A protein surface that mixes hydrocarbon with charge poses a double problem: a partner must cover the nonpolar side chains while leaving the charged groups in water or supplying them with polar partners. The helical site considered here is such a surface, with leucines and aromatic rings lying among lysines and glutamates. It belongs to pentatricopeptide repeat-containing protein At5g10690-like isoform X2 from Lolium perenne, and the sequence used may represent a single domain.

Target sequence: MRRANALVAHFRQVLYEGQSVLLYNLLMKGYIKSNFPLGALTVKDEILRQGLKPDRLTYNTIIFACVKSEEIEKAFQFLKDMKEEAKRDGNPELLPDAVTYTTLLKLLKHVAGFRK

The starting design is a minibinder of 67 residues: SSEEREVRRLIRRLRRGLRRYLRRRARSGKVSPERAAEVMEIVDDLLDAIEENNPNPSELLAILLSD

The two are predicted to dock like this:
């Protein structure tokens, strides 16, 4: 808890001074490493409030945070969101990739109780 | 191929398990039945895309069979 709070405070200070999607992506990773994956879920809304566009790394990171917090419904909603945004913007770089699918497959195996 | 068949079998088992899981969440009130159905639709679309666009069934099989 104490270490997680210090990391969060540090990344919020960096975010206040920073203005790129890269810094927000680092903040999300900091939340996850500090065992507060749910904190990462709010960062996408902040990216949008700053007038920035989430990139594939943004979506993959927030989906991973959903996996770590067992937010199944949110994980799959973000998958839908990234696909719809890619289509709407004509941006194939935002389409799900192998990391997206692998992360979600591992989640599905876990929640379904999947055994060989 | 035999690997493609095995992948399809494993994906079918996965779909059944996921439907069961989401139904339990809806029955317990953790998600509305409508939301659970929407999520299952998104999951089915993902799994359909994986099966249809899978260039390497051995890789997918390794993921499905891993710990």
């Amino acid at each position: 808890m104490r270490r997680a709070n210090a990391l969060v405070a540090h990344f919020r200070q960096v975010l206040y001074e920073g203005q790129s999607v890269l810094l927000y992506n680092l903040l999300m990773k900091g939340y996850i490493k500090s065992n507060f994956p749910l904190g990462a879920l709010t960062v996408k809304d902040e990216i949008l409030r700053q007038g920035l566009k989430p990139d594939r790394l943004t979506y993959n990171t927030i989906i991973f945070a959903c996996v770590k917090s067992e937010e199944i419904e949110k994980a799959f909603q973000f998958l839908k969101d990234m696909k719809e945004e890619a289509k709407r913007d004509g941006n194939p770089e935002l389409l799900p990739d192998a990391v997206t699918y692998t992360t979600l497959l591992k989640l599905l195996k876990h929640v379904a109780g999947f055994r060989k | 191929s035999s690997e493609e068949r095995e992948v399809r079998r494993l994906i079918r088992r996965l779909r059944r398990g996921l439907r069961r899981y989401l139904r339990r969440r809806a029955r317990s009130g953790k998600v509305s039945p409508e939301r659970a159905a929407e999520v299952m639709e998104i999951v089915d679309d993902l799994l359909d895309a994986i099966e249809e666009n899978n260039p390497n069934p051995s890789e997918l099989l390794a993921i499905l069979l891993s710990d």

Every structure and every effect on binding described here comes from computation, and none has been measured.

At the outset, the binder's first helix lies against target L108, V111, A112 and F114. Its second helix runs across target F76, L79, Y101, L104 and L105, and its third helix and tail meet target K109. Binder R25 and E38 form salt bridges with target E73 and K80, respectively. Each step is compared with the parent sequence, meaning the best design up to that point. All substitutions are in the binder.

## Step 1: I50V

The substitution I50V leaves predicted binding about the same. In the second helix, binder I50 rests against target Y101 and L105, whereas valine, shorter by one carbon, keeps no steady contact. Binder R35 also loses its hold on target E73. These contacts seem to contribute little in this setting, and the parent sequence stays as it is.

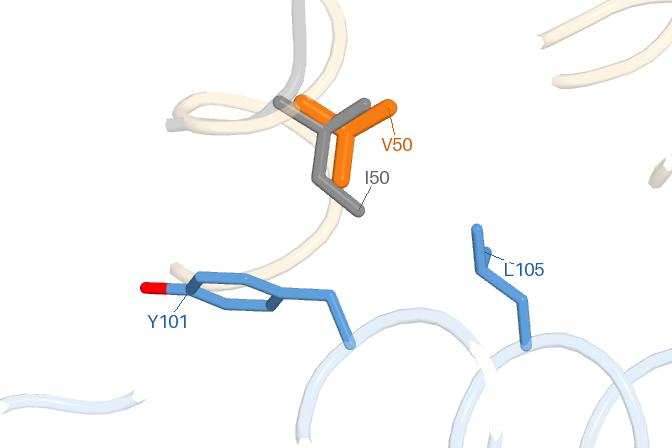
I50V beside target Y101 and L105, with the old side chain in gray, the new one in orange and the target's residues in blue. Throughout, dashed lines are the polar contacts of just the one model drawn; the text counts only contacts that most of the models share.

## Step 2: L18Y, L47V and D67E

With L18Y, L47V and D67E together, the design is far less likely to bind, by the model. In the parent sequence, binder L18 sits against target L108 and A112, L47 grazes target L105 and L108, and the terminal D67 brushes target K109 and K116. The variant cannot be placed reliably on the target. A tyrosine may be too bulky for the space at 18, but no substitution can be singled out, and none is kept.

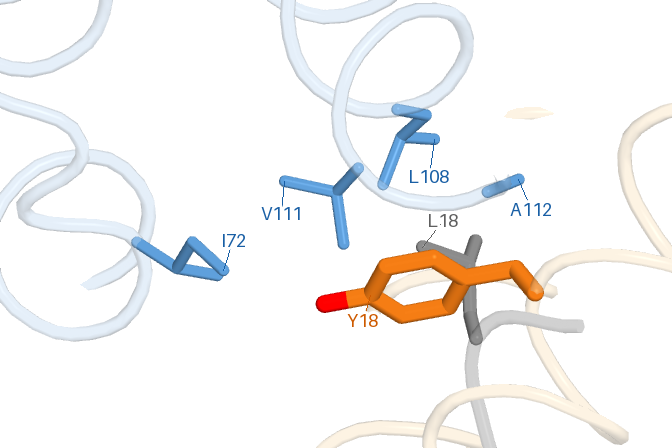
L18Y with target I72, L108, V111 and A112.

## Step 3: A49D

The modelled interface improves with A49D. Binder A49, in the second helix, has no steady partner, and the aspartate just reaches target Y101. Elsewhere, binder R35 loses its contacts with target E73. A carboxylate could suit a position near a tyrosine hydroxyl, although so light a touch does not really explain the gain. The variant becomes the parent sequence.

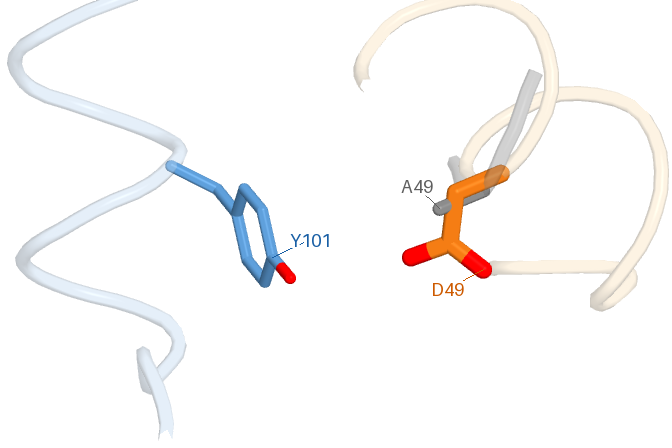
A49D with target Y101.

## Step 4: L47F

The L47F variant is a poorer predicted binder. Where the second-helix leucine only skims target L105 and L108, phenylalanine presses against both. Binder D49 also gains a salt bridge with target K83, and binder I50 gains contact with target Y101. These additions do not account for the decline; the ring may carry a cost in crowding or strain. Leucine is retained.

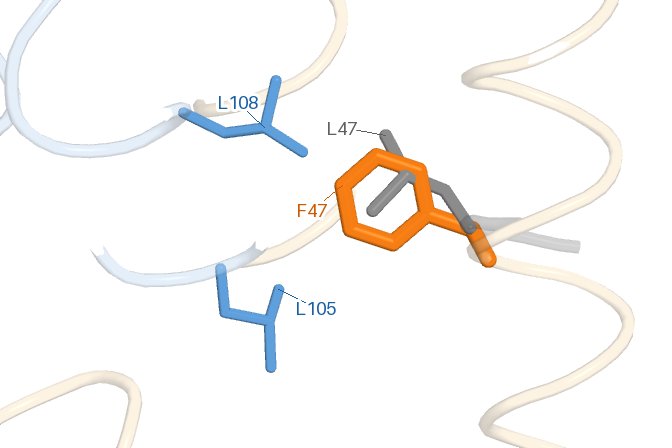
L47F with target L105 and L108.

## Step 5: L10I, L14Y and S66Y

Combining L10I, L14Y and S66Y gives a design that is predicted to bind far worse. In the parent sequence, binder L10 meets target F114, L14 nestles among target L108, K109 and F114, and S66 forms a backbone hydrogen bond with target K109. No dependable arrangement of the complex emerges for the variant. A large ring with a hydroxyl in the nonpolar setting of position 14 is a plausible cause, but the changes are not separated, and all are discarded.

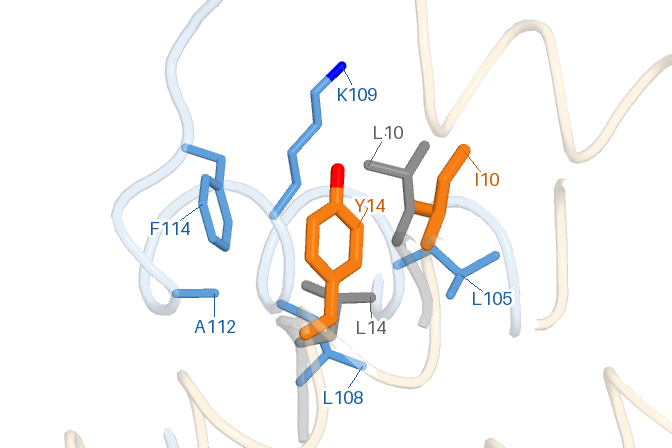
L14Y and L10I with target L105, L108, K109, A112 and F114.

## Step 6: V43P

V43P comes out far behind in the prediction. Binder V43 touches target F76 and L108, and proline keeps only F76. Binder R35 loses its hydrogen bond to target Q77 and binder I50 leaves target L105, while new contacts from binder D49 and L64 fail to compensate. Proline lacks the amide hydrogen that a helix needs, so the likely cause is distortion in the middle of the second helix. The parent sequence stands.

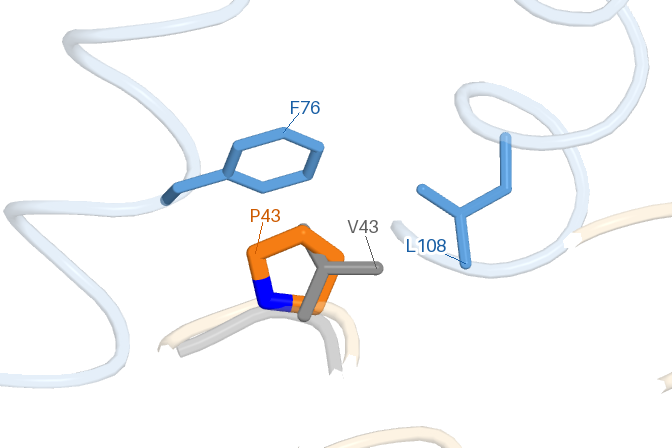
V43P with target F76 and L108.

## Step 7: I63A

With I63A, the modelled interface deteriorates. Binder I63, in the third helix, lays its side chain on target L105 and forms a backbone hydrogen bond with target K109. Alanine preserves the hydrogen bond but no longer reaches L105. Although binder R35, L46 and I50 pick up contacts, the result suggests that nonpolar bulk at 63 is worth more. The substitution is dropped.

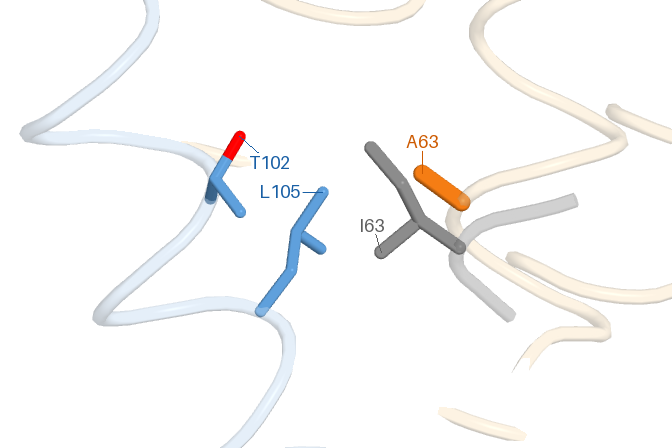
I63A with target T102 and L105.

## Step 8: G17K, V43A and I63F

The variant carrying G17K, V43A and I63F is more likely to bind, by the model. Binder K17 leans on target A112, which glycine hardly reached. Binder A43 keeps target F76 and gives up L108. Binder F63 retains the contact with target L105 and the backbone hydrogen bond to K109, and extends its packing over target T102, K106 and K109. Binder D49 gains a salt bridge with target K83, while binder L64 loses its backbone hydrogen bond to target K109.

An aromatic face can lie well against the hydrocarbon stems of lysines, and both lysine and alanine favor a helix more than the residues they replace. Any of these effects may contribute, so the credit belongs to the set, which passes into the new parent sequence.

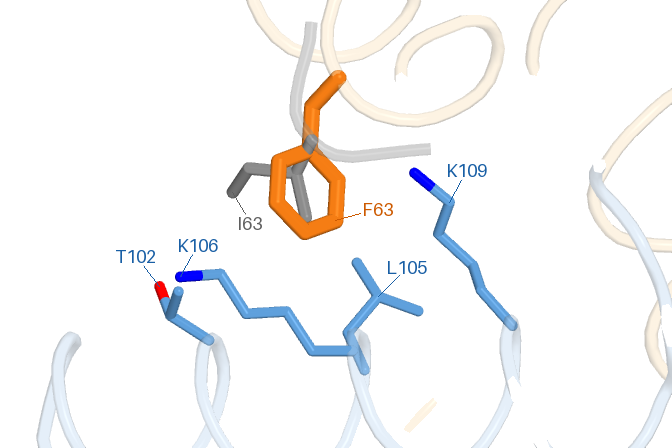
I63F with target T102, L105, K106 and K109.

## Step 9: L46E

L46E is predicted to bind far worse. Binder L46 projects from the second helix into a cluster formed by target F76, L79, Y101 and L104. With glutamate there, the model finds no convincing placement for the binder. The probable reason is the cost of stripping water from a carboxylate in such nonpolar surroundings. The change is not adopted.

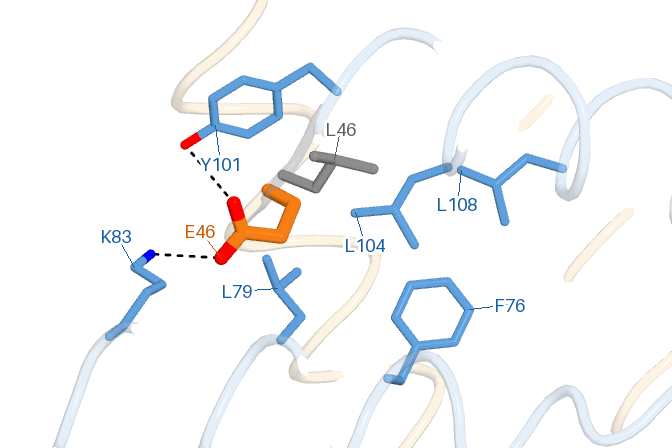
L46E with target F76, L79, K83, Y101, L104 and L108.

## Step 10: L14M

L14M finishes roughly level with the parent sequence in the prediction. Binder L14 contacts target L108 and F114, and methionine adds target K109 and A112. A flexible nonpolar chain appears to fit this part of the first helix, but its wider reach brings no clear advantage, so leucine stays.

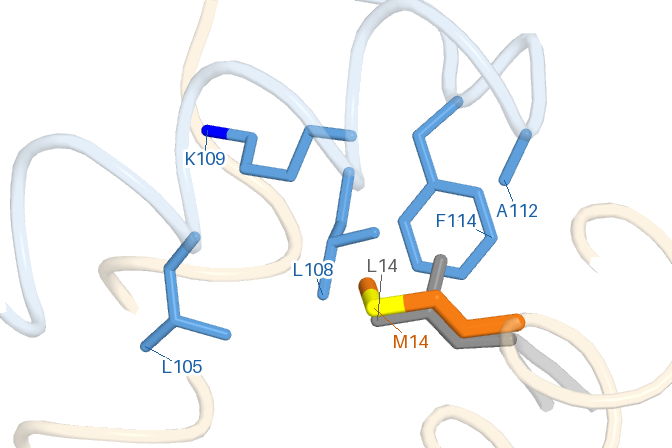
L14M with target L105, L108, K109, A112 and F114.

## Step 11: L14F

The L14F variant is a much poorer predicted binder. Phenylalanine reaches the same target residues as methionine did: L108, K109, A112 and F114. Binder K17 gains a hydrogen bond to the backbone of target A112, but binder L47 loses contact with target L108. Since the partners at 14 are alike, shape is the likelier explanation, with a rigid ring perhaps wedging the surfaces apart where a chain can adapt. This would also fit the result with tyrosine in step 5. The parent sequence is unchanged.

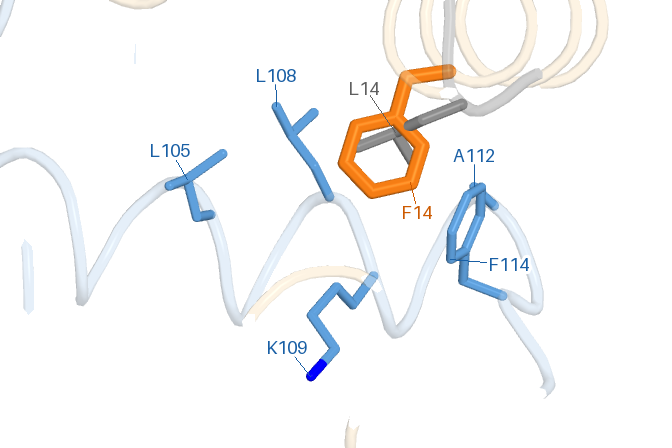
L14F with target L105, L108, K109, A112 and F114.

## Step 12: R35K

R35K makes little difference to the modelled interface. Binder R35, early in the second helix, lies along target E73 and Q77 and hydrogen-bonds to Q77. Lysine keeps the E73 contact and the hydrogen bond, losing only the packing against Q77. Either long, positively charged donor seems adequate here, and arginine remains.

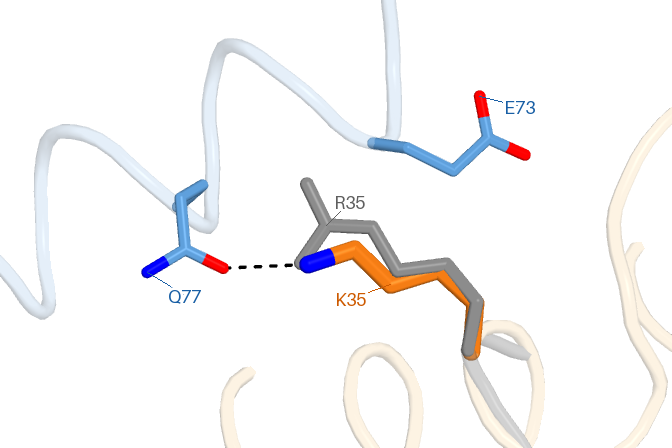
R35K with target E73 and Q77.

## Step 13: F63G

With F63G, the modelled interface deteriorates sharply. Binder F63 covers target T102, L105, K106 and K109, whereas glycine makes only a glancing contact with K109, without the backbone hydrogen bond. The salt bridge from binder D49 to target K83 and a hydrogen bond from binder S66 to target K109 also disappear. Glycine removes the packing surface and probably loosens the third helix as well. As in step 7, a small residue serves poorly here, and phenylalanine is kept.

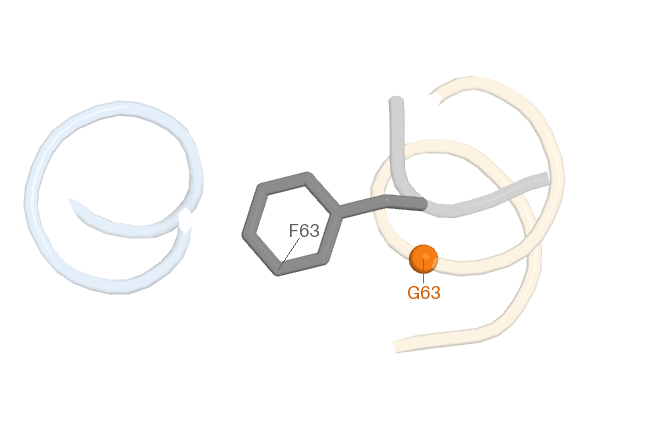
F63G, with the old binder laid onto the new pose and no target residue near enough to be drawn.

## Step 14: L46H

L46H makes the design much less likely to bind, by the model. Histidine touches target F76, L79, Y101 and L104, just as leucine does, and binder D49 and L64 gain contacts with target Y101 and L105, respectively. The contacts alone therefore do not explain the loss. By inference, the rigid imidazole fits poorly or buries nitrogens that lack hydrogen-bond partners, echoing the polar glutamate of step 9. The substitution is set aside.

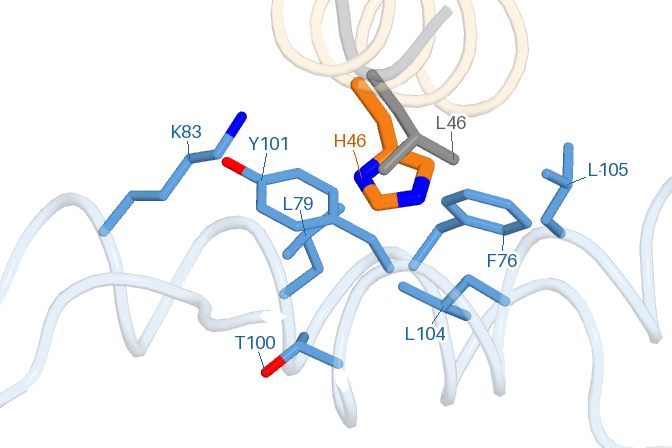
L46H with target F76, L79, K83, T100, Y101, L104 and L105.

## Step 15: Y21D, E38M and I50L

Together, Y21D, E38M and I50L come out far behind in the prediction. In the parent sequence, binder Y21 covers target I72 and V111, E38 pairs with target K80, and I50 touches target L105. The position of the variant on the target is too uncertain to assign contacts. Replacing a ring with a charge beside nonpolar residues could be costly, as could removing a salt bridge, but the shares are unknown. None of these changes goes forward.

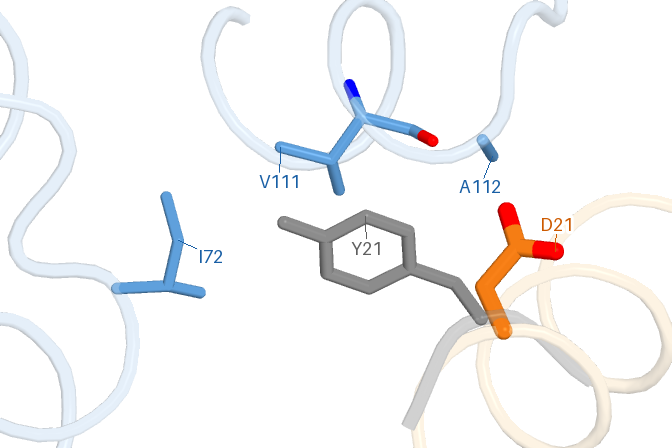
Y21D with target I72, V111 and A112, the variant being laid onto the earlier design's pose.

## Step 16: L64E

The L64E variant is predicted to bind far worse. Binder L64, in the third helix, has only marginal contact with target K109 and F114, yet with glutamate no trustworthy complex is obtained. Such slight contacts do not explain the size of the effect. The leucine may help hold the binder's own helices together, or a charge may be unwelcome beside the phenyl ring of F114. Leucine stays in place.

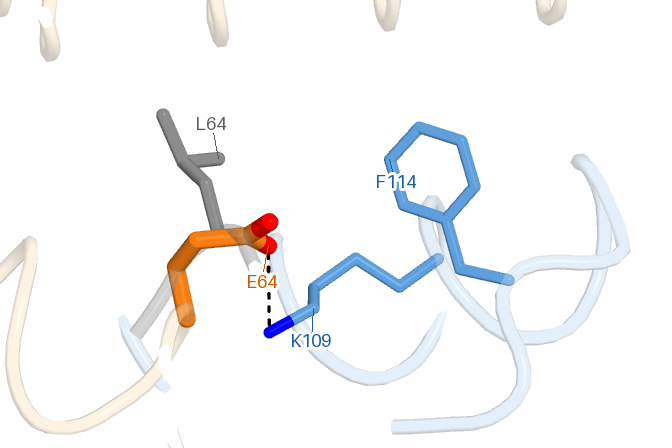
L64E with target K109 and F114.

## Step 17: L46M

The L46M variant is a better predicted binder. Methionine keeps leucine's target partners, F76, L79, Y101 and L104, while binder D49 exchanges its salt bridge with target K83 for contact with target Y101. Unlike glutamate and histidine, methionine preserves the nonpolar character of the position. Its unbranched chain and polarizable sulfur may fit more closely among the aromatic rings, although the contacts do not establish this. The substitution is carried forward.

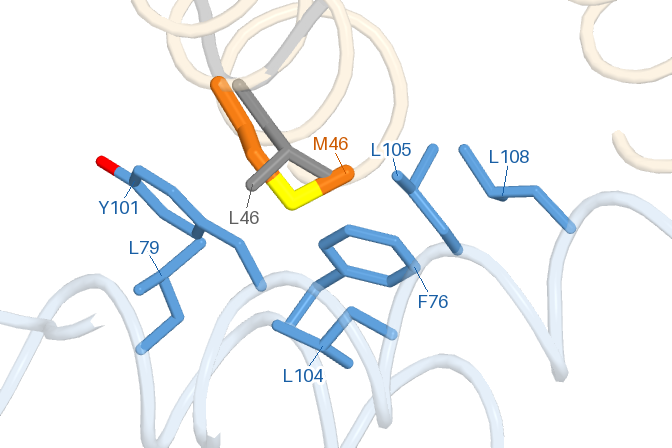
L46M with target F76, L79, Y101, L104, L105 and L108.

## The resulting design

The best design overall is the product of step 17, which carries G17K, V43A, L46M, A49D and I63F. It is predicted to bind far better than the starting design, and its interface is modelled with confidence.

Final sequence: SSEEREVRRLIRRLRRKLRRYLRRRARSGKVSPERAAEVMEIADDMLDDIEENNPNPSELLAFLLSD

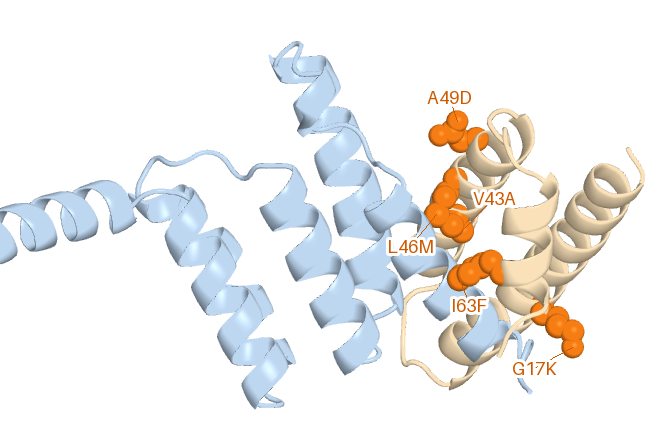
The whole final complex, with the target in pale blue, the binder in pale orange and the side chains that differ from the start as orange spheres.

## What the site asks of a binder

The predictions favor nonpolar side chains of suitable shape at the main packing positions. Binder position 46, facing target F76, L79, Y101 and L104, does best with methionine among the residues tried, followed by leucine. Position 14, facing target L108 and F114, accepts leucine or methionine. Position 63 calls for a large hydrophobic group over target L105, and the best design supplies phenylalanine. Leucine is preferred to phenylalanine at 47 and to glutamate at 64.

Around these positions, the predictions favor aspartate at 49, which hydrogen-bonds to target Y101 in the final model. They allow arginine or lysine at 35 and isoleucine or valine at 50. Binder K17 and A43 are supported only as part of a set. Binder L10, L18, Y21 and the salt bridges from R25 and E38 persist in the best design, though their separate contributions are untested.

The predictions disfavor charged or polar groups at 46, an aromatic ring at 14, proline at 43 and very small residues at 63. Added contacts are not enough in themselves: the favored side chains appear to be those that match both the polarity and the shape of the surface they cover.